The target is tRNA pseudouridine synthase from Pseudomonas.

Target sequence: MGANINLPHDVSVTWARVMPATFHARFKAIARRYRYVIYNDQIRPAHLNQEITWNHRPLDVERMALAAEYLVGTHDFSAFRAGQCQAKSPVKQLHHLRVTRHGKMIVIDVRANAFLHHMVRNIAGVLMTIGTGERPVEWARDVLESRVRRTGGVTAHPYGLYLVQVEYRDEFPLPERFVGPHFLTGFAELDG

Starting binder: MKKTLEIHDGGVNVYGKLNDDEVLTVNIKPKEQTPRTERAMPRAMRRILDFQFDNDVDEIEIKM

A model of the two together, with the target as the first chain:
Amino acid sequence: MGANINLPHDVSVTWARVMPATFHARFKAIARRYRYVIYNDQIRPAHLNQEITWNHRPLDVERMALAAEYLVGTHDFSAFRAGQCQAKSPVKQLHHLRVTRHGKMIVIDVRANAFLHHMVRNIAGVLMTIGTGERPVEWARDVLESRVRRTGGVTAHPYGLYLVQVEYRDEFPLPERFVGPHFLTGFAELDG
Amino acid sequence: MKKTLEIHDGGVNVYGKLNDDEVLTVNIKPKEQTPRTERAMPRAMRRILDFQFDNDVDEIEIKM
């Protein structure tokens, strides 16, 4: 227990002394990627209550994926922002919006140049409403074109939203991709 | 008053400042390079980026 003083390896000590003193840089983000994770089963999840969003109603992922296609590209996303959003422009470029099922989990994977406040959660809400069959696939386009937040209904829960990647104009020395969340490890198709 | 961020996790200390010019400046000071600080750095970085983007800031300045 603890009383023996051992010096760290010379390499470790050298790295620690050099690295904090030599790094100062500025980076500009050009894209962000989030995953929104839904546990889709009639039975409530026992161990992930604050890590994912539970939806007990069967969700049709194919309908959700078709609806998502309306949102890809450059659009005015005013219908998908919170009223307190202070972004300078509601026009954003979605690079992809993918919806895939992995057992009882559905993953909404979205990458954009930037996001409005609550935008991913609002997209998830619209897609889930379509996935239950309450609204037609084309409703996603109707909501987008309305430019009115109330048209898109209820904002999805914050549980299940994860930042998984940030892209910078120049190389960024800290992690650009995150493993996350831990319960998604092993699904290779999510890493693309 | 400017928005600030302070993180103390696993020996990793972060001091962040956001001002009106839309740049988040963070100082990151790990006490030493250990398995503990290496495990904590991704968590700290996650919280820094969450703070950055929750405040709609594209630009980050990092000092270590």

All structures here are computed, and so is every verdict on whether binding rises, falls or holds steady; nothing was measured.

## Round 1: R46V+D56R

The binder's helical R46 grazes target Y162 and L163, and its loop residue D56 brushes target A87, K88 and F115. In the model, does R46V+D56R tighten or loosen the complex?

It loosens it greatly, leaving no reliable pose. Arginine may repel target K88, and valine suits helices poorly, but their effects cannot be separated.

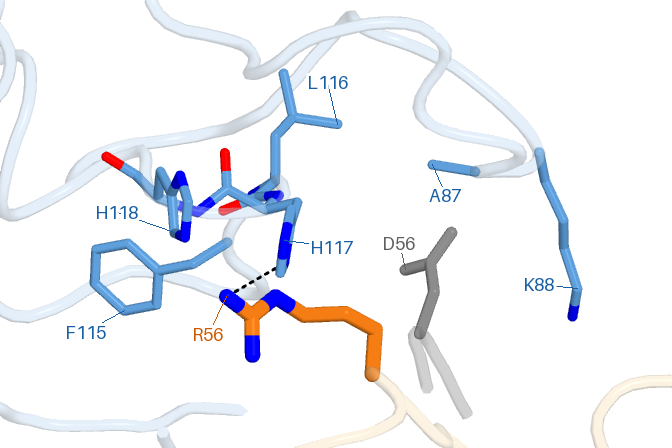
D56R near target A87, K88 and F115, with the old side chain gray, the new one orange and target residues blue. Throughout, dashed lines are the polar contacts of just the one model drawn; the text goes by what most predictions agree on, which may be fewer bonds.

## Round 2: E59A

E59, on the binder's last strand, lies against target R26 and forms a salt bridge with it. How would E59A change predicted engagement?

It weakens engagement, and placement becomes uncertain. Alanine probably offers too little to replace either the charge or the packing.

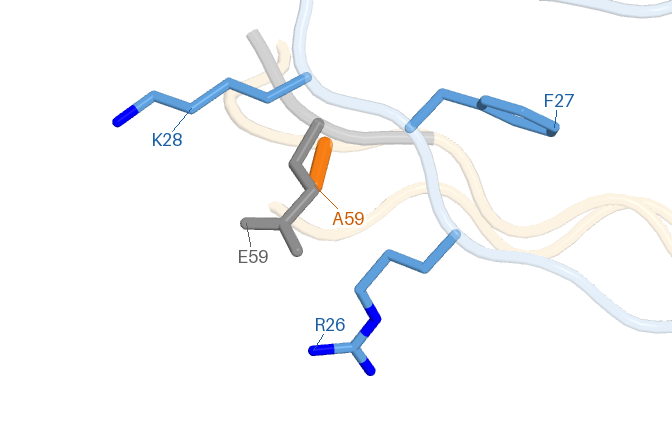
E59A, overlaid on the parent's pose, beside target R26, F27 and K28.

## Round 3: V23E+E59I

The binder's V23, on a strand, and E59 both touch target R26. Is predicted binding better after V23E+E59I, or not?

It's worse, with no dependable pose. The added glutamate apparently fails to make up for the lost one, though either mutation could be responsible.

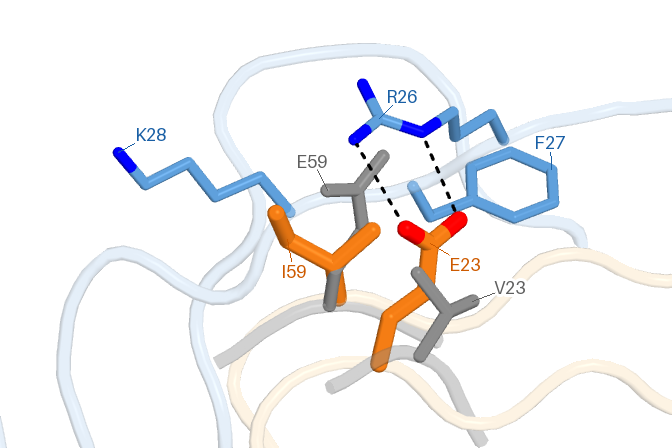
V23E+E59I with target R26, F27 and K28.

## Round 4: D50Y+E59W

The binder's helical D50 only skims target L163, while E59 pairs with target R26. Is D50Y+E59W predicted to hold on as well as before?

Yes, and far better, so it becomes the parent. Y50 rests on target L163 and hydrogen-bonds to its backbone. W59 spreads across target R26, F27, K28 and R169, and binder E61 gains packing against R26.

The salt bridge at 59 is thus dispensable in this pairing. A broad ring can cover the long stems of arginine and lysine, which may be what alanine and isoleucine lack. Neither mutation can be credited alone.

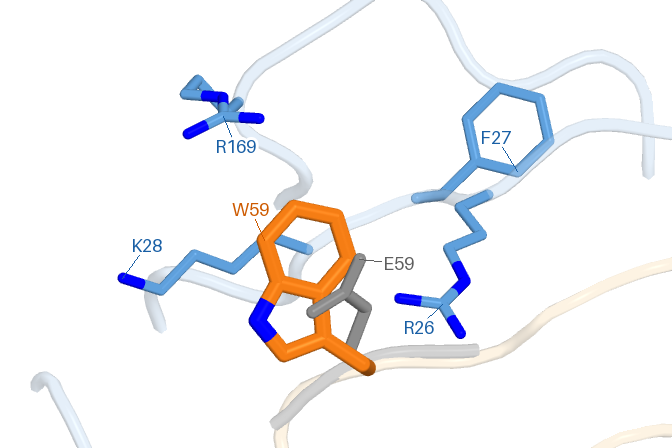
E59W with target R26, F27, K28 and R169.

## Round 5: P42M+I62F

The binder's helical P42 touches target W15 and P175. Its I62, on the last strand, nestles against target F23, F27, F172 and L174, with a backbone hydrogen bond to A25. Is P42M+I62F expected to increase affinity?

No; a large decrease is expected. M42 meets target V11 and S12 instead, while F62 gains W15 and loses L174. Despite some new contacts elsewhere, binder M45 leaves target F172, R46 leaves F178, and Y50 loses its hydrogen bond. The bulkier pair seems to displace the helix.

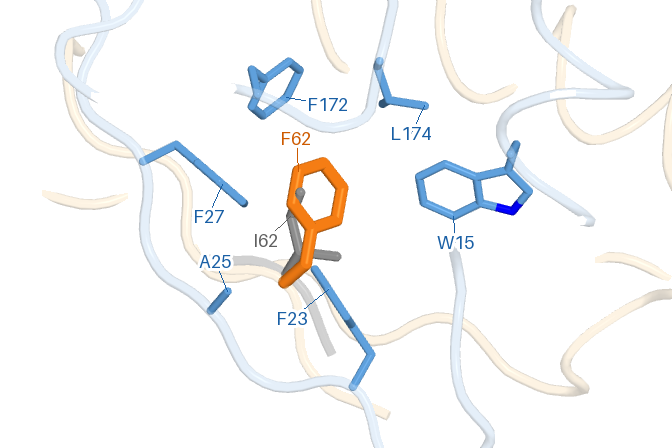
I62F among target W15, F23, F27, F172 and L174.

## Round 6: D58A+E61K

The binder's loop residue D58 touches target K28, bonds to the A29 backbone and forms a salt bridge with R32. Its strand residue E61 lies against target H24 and R26, with a hydrogen bond to the first and a salt bridge to the second. Does modelled D58A+E61K hold on more tightly?

Seemingly not; its grip loosens drastically, and no clear pose emerges. Removing two acids and putting lysine near target R26 probably spoils the charge match.

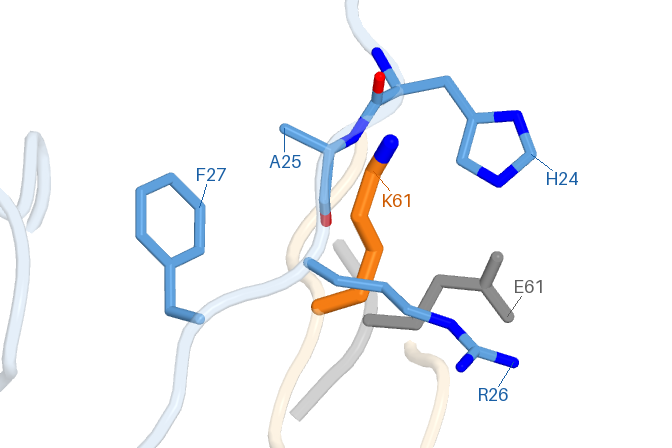
E61K, overlaid on the parent's pose, near target H24 and R26.

## Round 7: Q33L+W59R

The binder's loop residue Q33 lightly touches target W15, A16 and R17, while W59 covers target R26, F27, K28 and R169. Does Q33L+W59R tighten or loosen the computed complex?

It loosens it sharply, and the binder cannot be reliably placed. Trading a ring for a positive charge among three basic residues is a plausible cause, though Q33L may contribute.

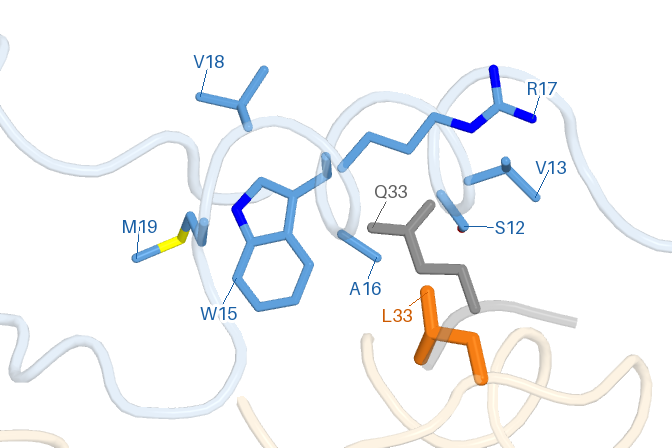
Q33L near target W15, A16 and R17.

## Round 8: R39V+I62Y

The binder's helical R39 has no lasting target contact, while I62 sits among target F23, F27, F172 and L174. How would R39V+I62Y change modelled engagement?

It weakens engagement severely, leaving no trustworthy pose. Tyrosine may be too bulky or polar for this hydrophobic patch. Both aromatics tried at 62 come with a second mutation, however, so the blame is uncertain.

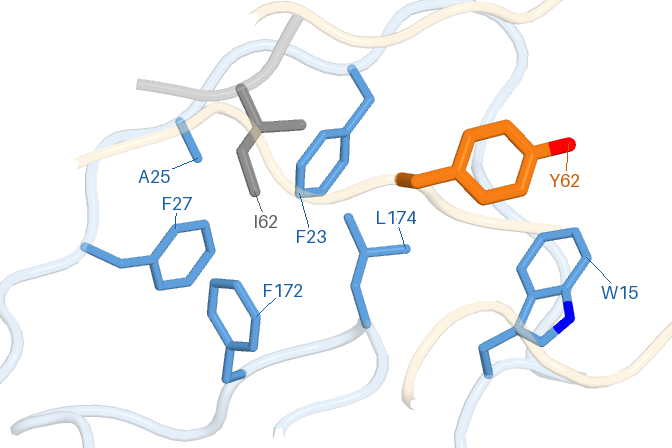
I62Y, overlaid on the parent's pose, among target F23, F27, F172 and L174.

## Round 9: I60V

I60, on the binder's last strand, leans on target F27 and pairs with its backbone. Is predicted binding better after I60V, or not?

It's worse. V60 keeps both interactions, but the pose shifts. Binder V57 gains a hydrogen bond to target R32, while P42 loses target P175 and M45 loses F172 and L174. Isoleucine's extra carbon may help seat the helix.

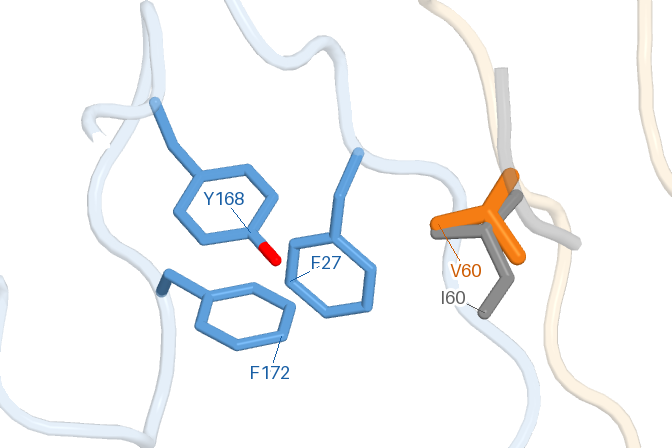
I60V with target F27, Y168 and F172.

## Round 10: E22K

E22, on a binder strand, makes no persistent contact with the target. Is E22K predicted to hold on as well as before?

No, it holds on far less well, with no settled pose. Contacts don't explain this; longer-range repulsion from the target's basic residues is one possibility.

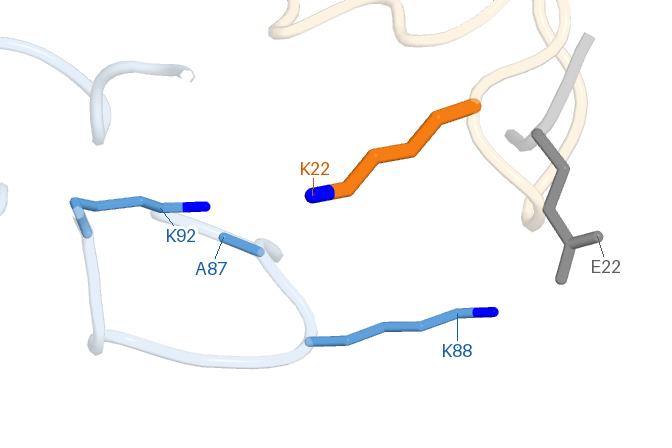
E22K with target A87, K88 and K92.

## Round 11: E61R

The binder's E61 hydrogen-bonds to target H24 and forms a salt bridge with target R26. Is E61R expected to increase affinity?

No; a decrease is expected. R61 still touches both residues but loses both bonds and brings a positive charge close to target R26. Repulsion is the likely reason, consistent with the earlier variant containing E61K.

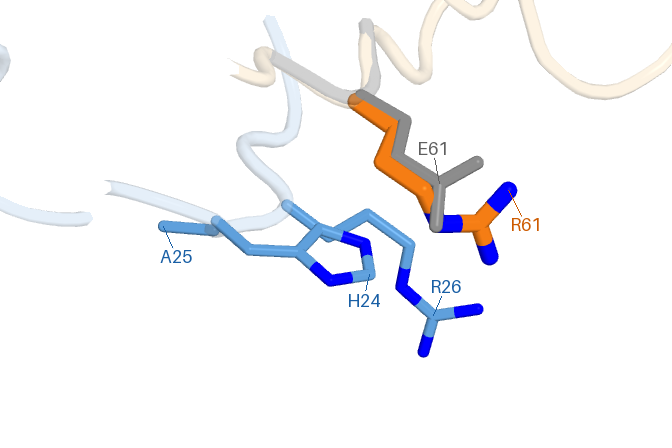
E61R beside target H24 and R26.

## Round 12: L49I

The binder's helical L49 rests against target V166 and F178. Does modelled L49I hold on more tightly?

Seemingly not; its grip loosens greatly, and its position is unresolved. Isoleucine matches leucine in size but branches next to the backbone, which may strain the helix or crowd the target.

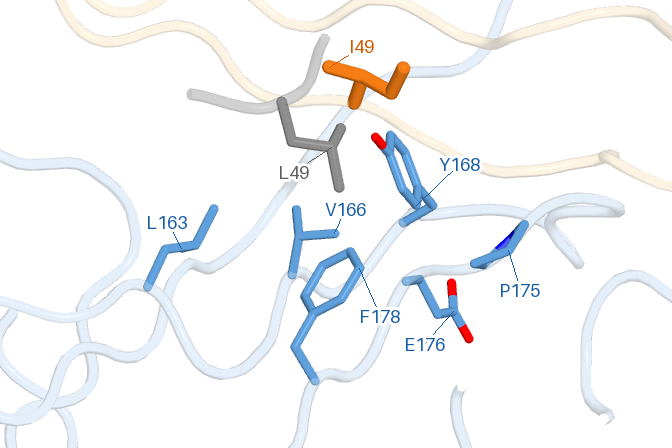
L49I, overlaid on the parent's pose, near target V166, Y168 and F178.

## Round 13: F53I+E61D

The binder's helical F53 contacts target A29, R32, L163 and V166, while E61 engages target H24 and R26. In the model, does F53I+E61D tighten or loosen the complex?

It loosens it. I53 no longer reaches target A29, and D61 keeps the salt bridge but loses H24. The pose shifts, bringing binder L49 and Q52 to target Y168 while the helix loses contacts with target L174, P175 and F178. Shorter reach at either position could be the cause.

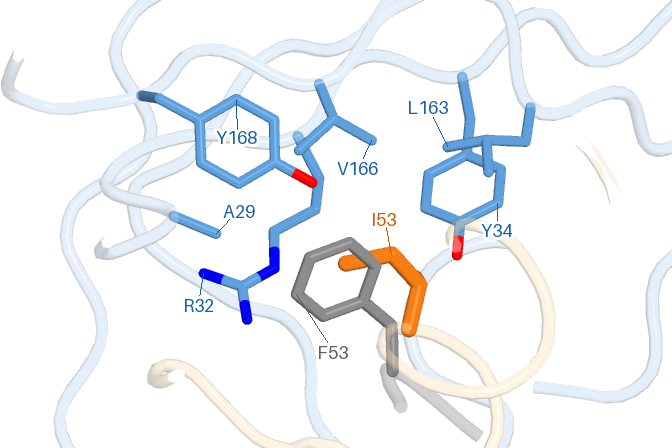
F53I with target A29, R32, L163 and V166.

## Round 14: R39N

R39, in the binder's helix, has no stable target partner. How would R39N change predicted engagement?

It weakens engagement greatly, and no convincing pose remains. The contacts offer no explanation. Asparagine, like the valine tried earlier, favors helices less than arginine does, so the binder's own fold may suffer.

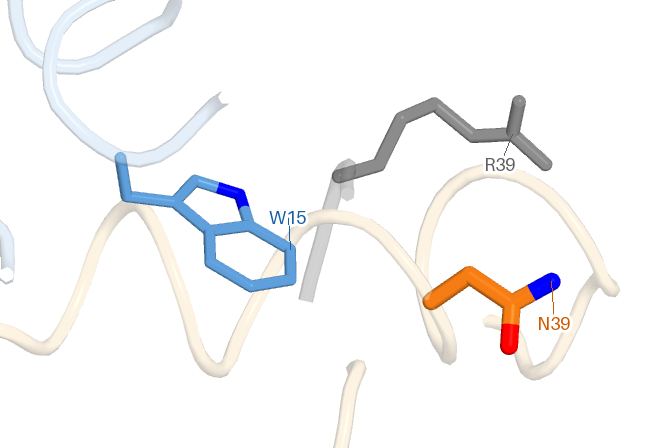
R39N, overlaid on the parent's pose, with target W15.

## Round 15: D56Q

The binder's loop residue D56 makes only glancing contact with target A87, K88 and F115. Is predicted binding better after D56Q, or not?

It's much worse, with no reliable placement. Both replacements tried here remove a negative charge near target K88, suggesting that this attraction matters despite the light contact.

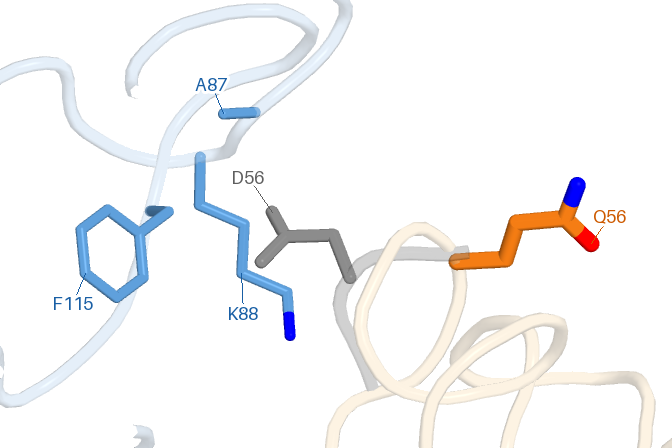
D56Q, overlaid on the parent's pose, near target A87, K88 and F115.

## Round 16: L49S

L49, in the binder's helix, presses against target V166 and F178. Is L49S predicted to hold on as well as before?

Yes, and even better, so the mutation is kept. S49 only grazes target L163, V166, Y168 and F178, but binder D56 now settles against target K88, and M64 against L174. A small side chain may let the binder sit more snugly, whereas isoleucine keeps the bulk in a more awkward shape.

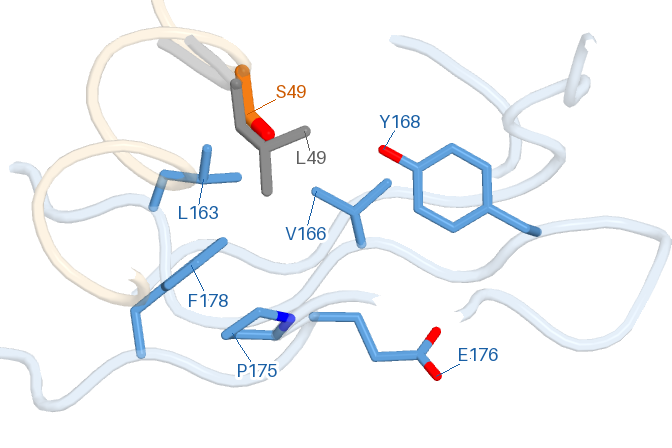
L49S near target L163, V166, Y168 and F178.

## The resulting binder

The best design overall carries L49S+D50Y+E59W. It is predicted to bind far better than the starting binder, with a confidently modelled interface.

Final binder: MKKTLEIHDGGVNVYGKLNDDEVLTVNIKPKEQTPRTERAMPRAMRRISYFQFDNDVDWIEIKM

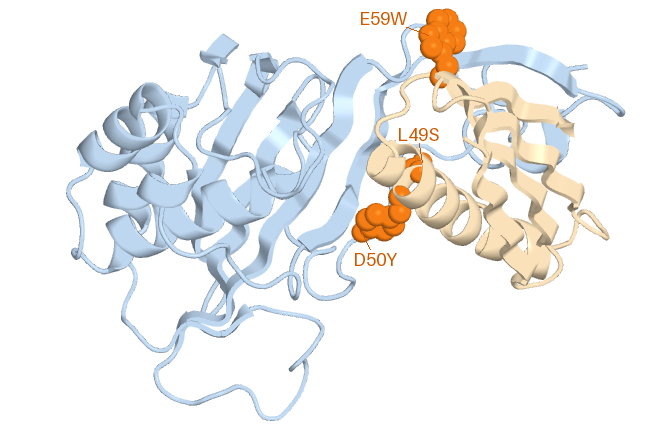
The whole final complex, with the target pale blue, the binder pale orange and side chains that differ from the start as orange spheres.

## What the target wants

The predictions favor a binder whose residues 58, 60, 62 and 64 pair backbone to backbone with target A29, F27, A25 and F23. Isoleucine suits binder positions 60 and 62, facing the hydrophobic patch around target F27. At 59, a broad aromatic ring over target R26, K28 and R169 is favored, along with Y50 against target L163, though these two were only introduced together.

Acids suit the target's basic residues: binder D56 for K88, D58 for R32, and E61 for R26, with enough length to reach H24 too. In the binder's helix, M45 covers target F172, L174 and F178, R46 hydrogen-bonds to the backbone of target L163 and V179, and F53 spans target A29, R32, L163 and V166. Position 49 does best with a small serine.

The predictions argue against new positive charges facing this surface, isoleucine at 49, valine at 60 and, less certainly, aromatics at 62. They also favor keeping binder E22 and R39, even though neither steadily touches the target.